# A nanobody against a helical surface of a Micromonospora pisi enzyme

The surface this nanobody covers is mostly helical, with small alanine side chains set among acidic residues, valines and histidines. It belongs to a catechol 2,3-dioxygenase-like lactoylglutathione lyase family enzyme from Micromonospora pisi. All structures and binding effects described here come from computation, with no measurement behind them.

Target sequence: MTTRLHHLAITATDLAKSAPGYDAILGVLGYRRHITTDAICTWNGREPEILLYPAEGDDRTPHQHGRPGWQHSAFTVADRATVHAAHEAAVDSGWTVVHPPKEYNYTPGYFAVFVEDLDGVRLEIAHIPATGK

Starting nanobody: QVQLAESGGGLVQAGGSLRLSCAASGRDFTIITMGWFRQAPGKERDFVAGIGGRTGYTYYADSVKGRFTITRDNYKNTLYLQMDSLKPEDTAVYYCKGGFRSGSTGTVFDVWGQGTLVTVSS

The two are predicted to dock like this:
């Protein structure tokens, strides 16, 4: 068996408000909503699975990208059209567009969009052509 | 559900022009993206052009930049592809594709048209 990330869990200030945006963006990426309760929403169909939990306690301070902790997550997609679709889904959902779709110099043809959810949790959606072939 | 109906394909001489249309019908949805793909004989389906449903941003495959123009008529709910300076290598079946979000379920889904043949003769 090969080690892999099985799931990624994210905390939202308001689960009911945040889940529809994840439906749109993750739906573009090929996920589907799986479990829906007051305590959790999940998406499967791709790996890793994505889990969304409501915040606990009284602290509702939004995620701050520059603090120690999870800086962002990156999803790979098959083509540039899907990067554009994820961008449109983020705009449709009222998410923040940090960097609109463009090429990056990391490897040839690297094309990505960076967005943040309603709580500032940062996602990258990237088309990353295979190096050399 | 959403349905896509394509038209405008045909035979055209190299250097000529053609306009493809794709009418989207249905209700209770939002458009995430719409675009055109093509499949030449013996080849995989390739992206041609796209337009964002919310931003209206247009984007093109390198092979068609400057020759093809994608537009959308919001009143007719129709997508267009204006193809100018056509070359024999543009010969393919052209497919309309849309990405949509259901207003009733929130589900994101794709719809493909049936395709329209474009033949560019030398």
């Amino acid at each position: 068996m090969t080690t892999r990330l099985h799931h990624l869990a994210i905390t939202a200030t308001d689960l009911a408000k945040s889940a529809p945006g994840y439906d749109a963006i993750l739906g573009v990426l090929g996920y589907r909503r799986h479990i829906t309760t007051d305590a959790i929403c999940t998406w499967n169909g791709r790996e890793p699975e994505i889990l969304l939990y409501p915040a606990e306690g009284d602290d509702r301070t939004p995620h701050q990208h520059g603090r120690p902790g999870w800086q962002h997550s990156a999803f790979t997609v098959a083509d540039r059209a899907t990067v554009h679709a994820a961008h449109e889904a983020a705009v449709d959902s009222g998410w923040t567009v940090v960097h609109p779709p463009k090429e990056y110099n990391y490897t040839p043809g690297y094309f990505a969009v960076f967005v943040e959810d309603l709580d500032g949790v940062r996602l990258e959606i990237a088309h990353i052509p295979a190096t050399g072939k | 559900q959403v349905q896509l109906a394509e038209s405008g394909g045909g035979l055209v001489q190299a250097g000529g022009s053609l306009r493809l249309s794709c009418a989207a019908s249905g209700r209770d949805f939002t458009i995430i993206t719409m675009g055109w793909f093509r499949q030449a004989p013996g080849k995989e389906r390739d992206f041609v052009a796209g337009i964002g449903g919310r931003t209206g941003y247009t984007y093109y495959a390198d092979s068609v930049k400057g020759r093809f123009t994608i537009t959308r008529d919001n009143y007719k709910n129709t997508l267009y592809l204006q193809m100018d300076s056509l070359k024999p290598e543009d010969t393919a079946v052209y497919y309309c594709k849309g990405g949509f979000r259901s207003g009733s379920t929130g589900t994101v889904f794709d719809v493909w048209g049936q395709g329209t043949l474009v033949t560019v003769s030398s």

Numbering runs sequentially along each chain and follows no antibody scheme. Each mutant is made from, and compared with, the reference, meaning the best design so far.

## The helix face around target His84 and Ala85

The first mutant has tyrosine in place of Thr33, a CDR1 residue that rests against target Ala85 and Glu88. Predicted affinity after this change is greatly reduced, and the starting design stays the reference. The mutant cannot be placed on the target with confidence, so its contacts are unknown. A large ring probably has no room where the loop lies so close to the helix.

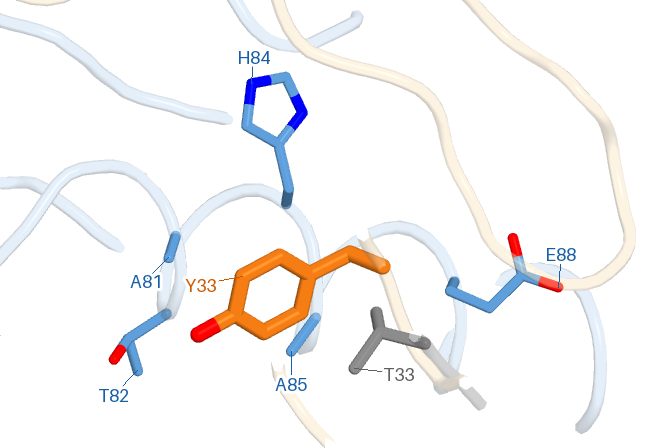
Tyrosine in place of binder Thr33 near target His84, Ala85 and Glu88, with the old side chain gray, the new one orange and target residues blue. These views use one predicted model apiece and draw its polar contacts as dashes; a bond that most other predictions lack is treated as absent in the text.

In CDR2, a mutant puts aspartate in place of Tyr59, whose ring lies against target His84. This variant is predicted to be affinity-enhancing and becomes the reference. Asp59 only grazes His84, and framework Phe47 loses its contact with target Ala81. These thinner contacts do not explain the gain, though a small acid may suit the surroundings better than a ring.

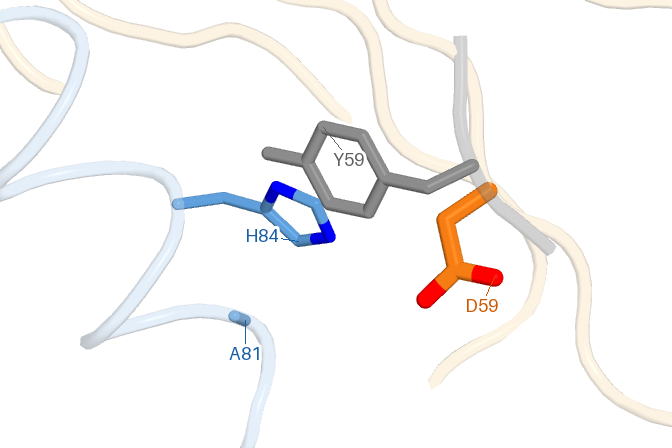
Aspartate in place of binder Tyr59, with target Ala81 and His84.

Also in CDR2, a mutant carries isoleucine in place of Tyr57, which in the reference touches target His84 and Glu88. The change makes predicted binding far weaker and is dropped. No reliable bound arrangement emerges. One possibility is that isoleucine, which branches right next to the backbone, fits this site poorly.

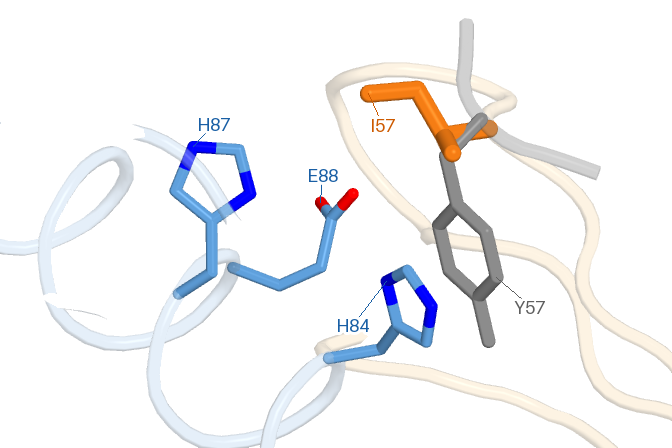
Isoleucine in place of binder Tyr57, with target His84, His87 and Glu88.

Another mutant combines isoleucine in place of Thr33 with asparagine in place of Tyr57. The old threonine meets target Ala85 and Glu88, and the old tyrosine meets His84 and Glu88. For this variant the computed strength of binding grows, and both changes enter the reference.

Ile33 lies against target His84 and Ala85, while Asn57 just brushes His87. Binder Asp59 now forms a salt bridge with target Arg80, and both hydrogen-bonds to His84 and rests against it. Better nonpolar packing at 33 could help, as could the room freed at 57, but neither change can be credited alone.

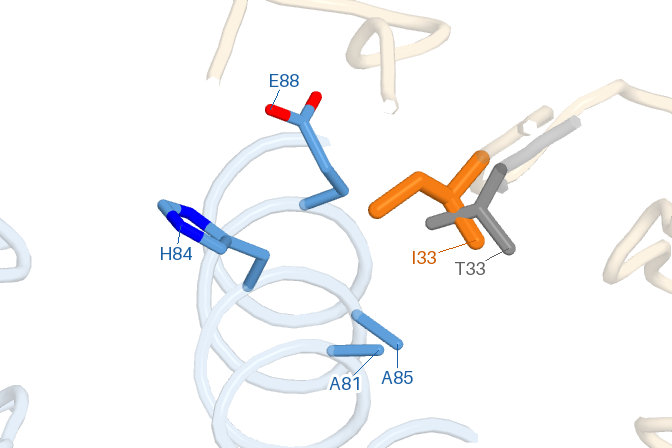
Isoleucine in place of binder Thr33, one of the paired changes, with target Ala81, His84, Ala85 and Glu88.

Ile32 of CDR1 sits against target Ala85, Glu88, Ala89 and Asp92, and a mutant has tyrosine in its place. Incorporating tyrosine is expected to reduce affinity sharply, so isoleucine stays. The ring keeps Ala85 and Glu88 and reaches target Val28, but gives up Ala89 and Asp92. A compact aliphatic side chain seems to match the shallow surface over the two alanines better.

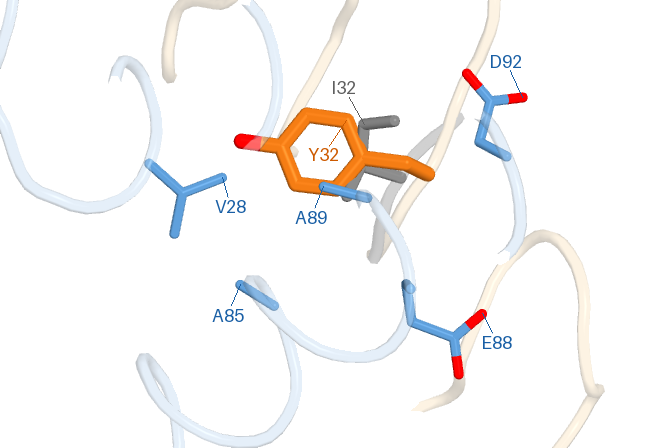
Tyrosine in place of binder Ile32, with target Val28, Ala85, Glu88, Ala89 and Asp92.

## The acidic residues: target Asp23, Glu88 and Asp92

In CDR3, a mutant has alanine in place of Gly106, which makes only glancing contact with target Asp23. Following this change, the nanobody is predicted to bind less tightly than the reference, and glycine is kept. Alanine touches Asp23 just as lightly, so the contacts offer no explanation. The loop may need a backbone shape that glycine adopts more easily.

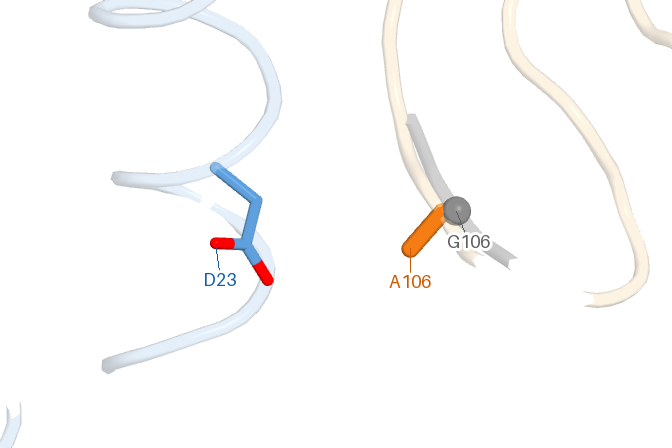
Alanine in place of binder Gly106, with target Asp23.

Binder Arg101, also in CDR3, hydrogen-bonds to the backbone of target Pro20, lies against Ala24 and forms a salt bridge with Asp92. With lysine in place of Arg101, predicted affinity is essentially unchanged, and the reference keeps arginine. Lysine holds the salt bridge while losing the other contacts, which suggests that the charge pairing is the main contribution.

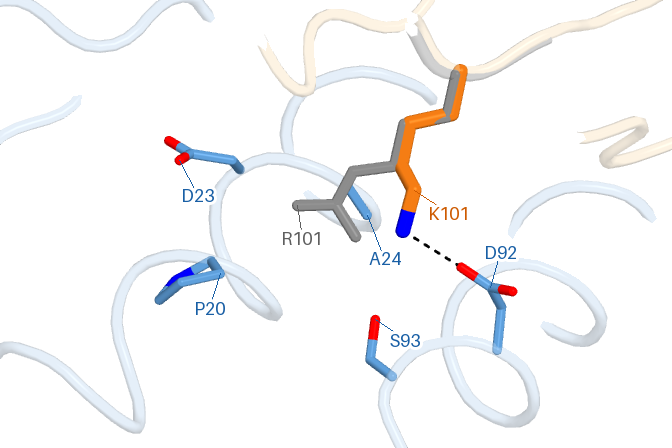
Lysine in place of binder Arg101, with target Pro20, Asp23, Ala24 and Asp92.

A CDR2 mutant has aspartate in place of Gly53, a residue that hydrogen-bonds to target Glu88 through its own backbone. The variant is computed to be strongly affinity-lowering and is set aside. The backbone bond survives, so the cost presumably comes from the added side chain, through charge repulsion with Glu88, crowding or loop strain.

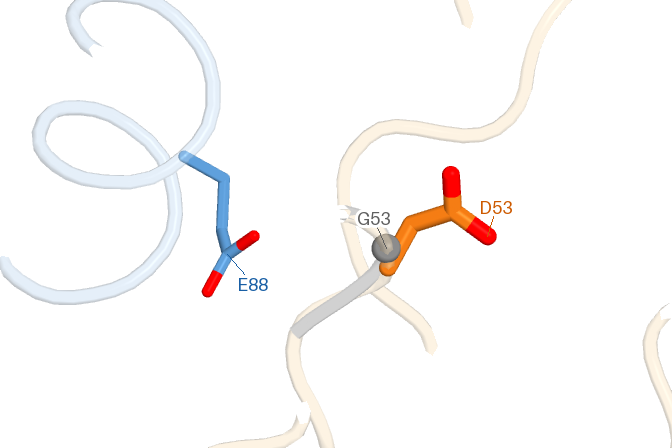
Aspartate in place of binder Gly53, with target Glu88.

Arginine in place of Gly53 brings the opposite charge to the same backbone contact with target Glu88. This change makes modelled binding much weaker, and glycine remains. The backbone bond again persists, while binder Ile32 loses touch with target Ala89. Since both charges fare badly, tight space or a backbone shape that needs glycine is a likelier cause than electrostatics.

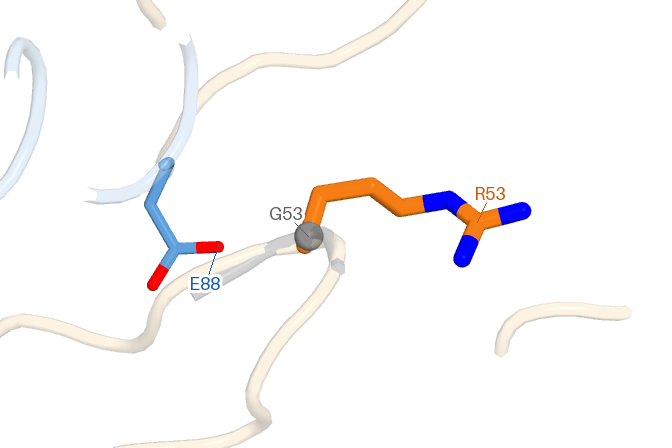
Arginine in place of binder Gly53, with target Glu88.

Back in CDR3, a mutant has tyrosine in place of Arg101, the residue that links target Pro20, Ala24 and Asp92. For this variant the predicted strength of binding shrinks, and arginine is retained. The ring lies against target Asp23 and Ala24, with neither the salt bridge nor the hydrogen bond to Pro20. Binder Ile32 also trades target Ala89 for Val28. Lysine loses the same hydrogen bond without penalty, so the missing positive charge is the more likely cause.

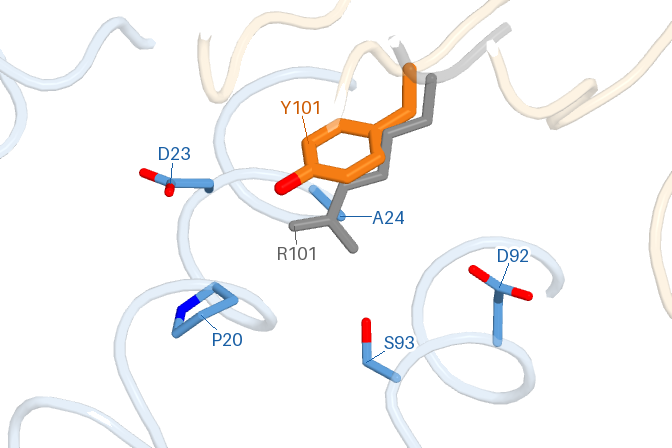
Tyrosine in place of binder Arg101, with target Pro20, Asp23, Ala24 and Asp92.

## CDR1 and CDR2 along the helix from target Arg80 to Asp92

Asn57 of the reference only skims target His87, and a mutant has methionine in its place. Incorporating methionine is predicted to boost affinity, and this mutant becomes the reference. Met57 nestles against target His84 and the target's loop residue Pro101, while binder Thr55 gains contact with His87. A flexible, unbranched chain can plausibly follow this surface, reaching farther than asparagine with less bulk than tyrosine. Nonpolar character alone seems insufficient, given the isoleucine result.

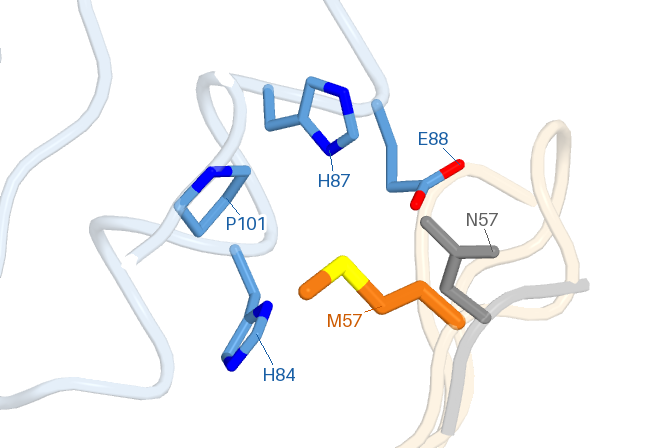
Methionine in place of binder Asn57, with target His84, His87, Glu88 and Pro101.

In CDR1, a mutant has leucine in place of Ile33, which covers target His84 and Ala85. Following this change, the nanobody is expected to bind about as tightly as the reference, which keeps isoleucine. Leucine holds both contacts and adds target Ala81, while binder Ile32 loses Ala89. The site appears to accept either medium-sized aliphatic shape.

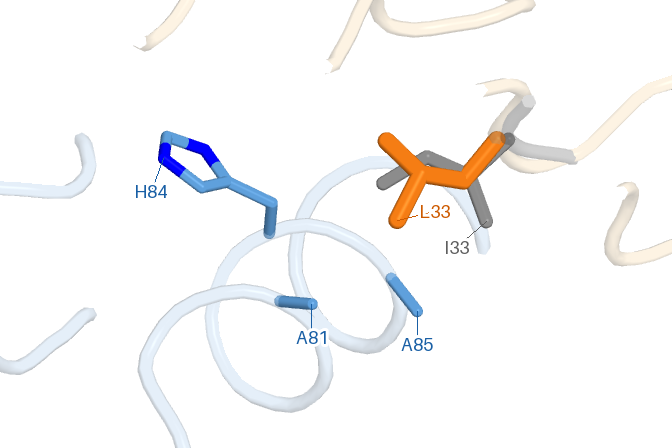
Leucine in place of binder Ile33, with target Ala81, His84 and Ala85.

Arg54 in CDR2 bonds to target Glu88 through its backbone, leans on Val91 and Asp92, and forms a salt bridge with Asp92. After lysine is put in place of Arg54, computed affinity is about the same, and arginine stays. Lysine keeps the backbone bond, the Val91 contact and the salt bridge, though it lies less closely against Asp92. Binder Thr107 and Val108 also pick up contacts with target Arg32, to no net benefit. Either long basic side chain seems to serve.

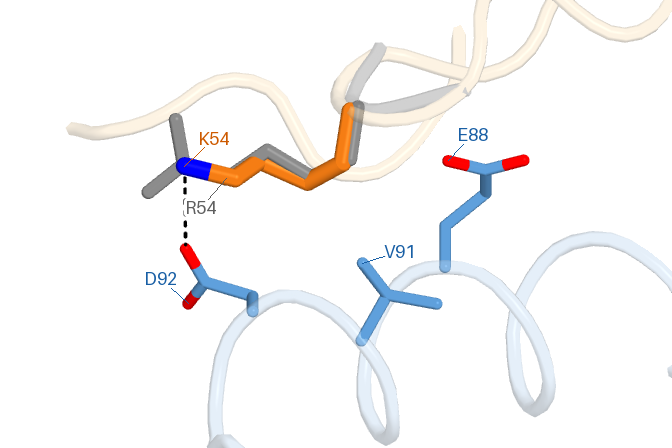
Lysine in place of binder Arg54, with target Glu88, Val91 and Asp92.

Tyrosine in place of Asp59 restores the starting residue, at a position that now pairs with target Arg80 and hydrogen-bonds to His84. This variant is predicted to be strongly affinity-lowering, so aspartate is kept. The ring touches His84 but makes neither polar bond. Elsewhere, binder Ile32, Arg54 and Thr55 lose packing against target Ala85, Asp92 and His87 respectively, although the backbone of Val108 gains a hydrogen bond to target Arg32. Aspartate is thus favored over tyrosine in two backgrounds, here probably because it both makes the polar bonds and lets its neighbors settle.

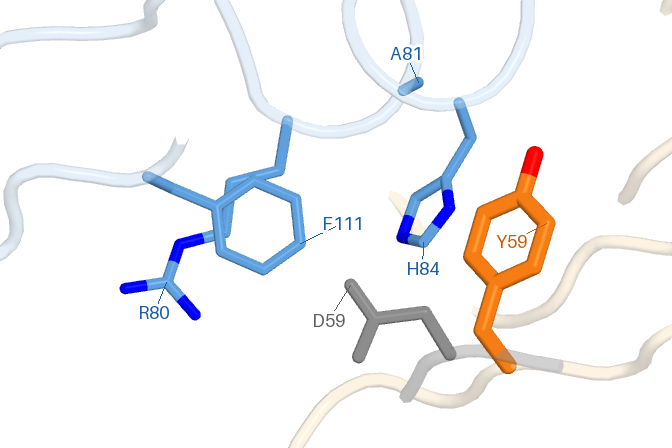
Tyrosine in place of binder Asp59, with target Arg80, Ala81, His84 and Phe111.

Thr55 in CDR2 touches target His87, Glu88 and Val91, and hydrogen-bonds to Glu88 through both backbone and side chain. Valine in place of Thr55 makes predicted binding far weaker and is not carried forward. The mutant has no dependable placement on the target. Valine is nearly the same shape but has a methyl where threonine has a hydroxyl, which points to the side-chain bond with Glu88 as important.

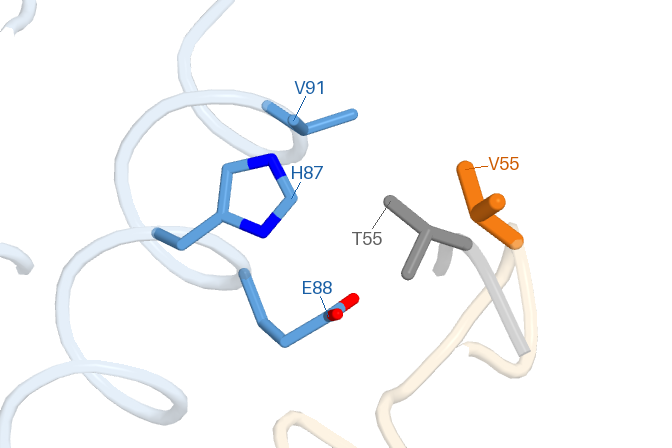
Valine in place of binder Thr55, laid onto the reference pose, with target His87, Glu88 and Val91.

## The resulting interface

The best design carries isoleucine in place of Thr33, methionine in place of Tyr57 and aspartate in place of Tyr59. It is predicted to bind far better than the starting nanobody, and its interface is modelled with confidence.

Final nanobody: QVQLAESGGGLVQAGGSLRLSCAASGRDFTIIIMGWFRQAPGKERDFVAGIGGRTGMTDYADSVKGRFTITRDNYKNTLYLQMDSLKPEDTAVYYCKGGFRSGSTGTVFDVWGQGTLVTVSS

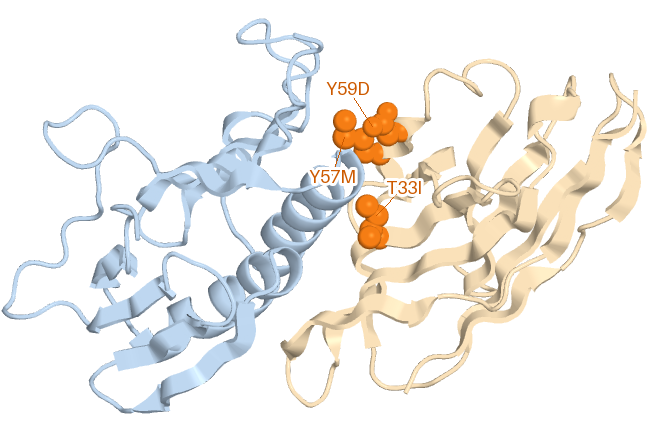
The whole final complex, with the target pale blue, the binder pale orange and the side chains that differ from the start as orange spheres.

## What this target wants from a binder

The predictions favor a binder that fits closely along the helix from target Arg80 to Asp92. Over its alanines, they favor medium aliphatic side chains: isoleucine at binder position 32, and isoleucine or leucine at 33. Methionine at 57 extends the packing to target His84 and Pro101. Binder Val108 covers target Ala24, Gly27 and Val28, though no mutant tests it.

The polar preferences are specific. Target Arg80 and His84 are best served by aspartate at binder 59, and target Glu88 by the backbone of binder residues 53 to 55 together with the Thr55 hydroxyl. Target Asp92 pairs with positive charges at binder 54 and 101, and lysine can stand in for arginine at either, tested one at a time.

The predictions disfavor tyrosine at binder 32, 33, 59 and 101, isoleucine at 57, and loss of the hydroxyl at 55. Binder Gly53 and Gly106 are best left alone, since every side chain tried there lowers predicted affinity.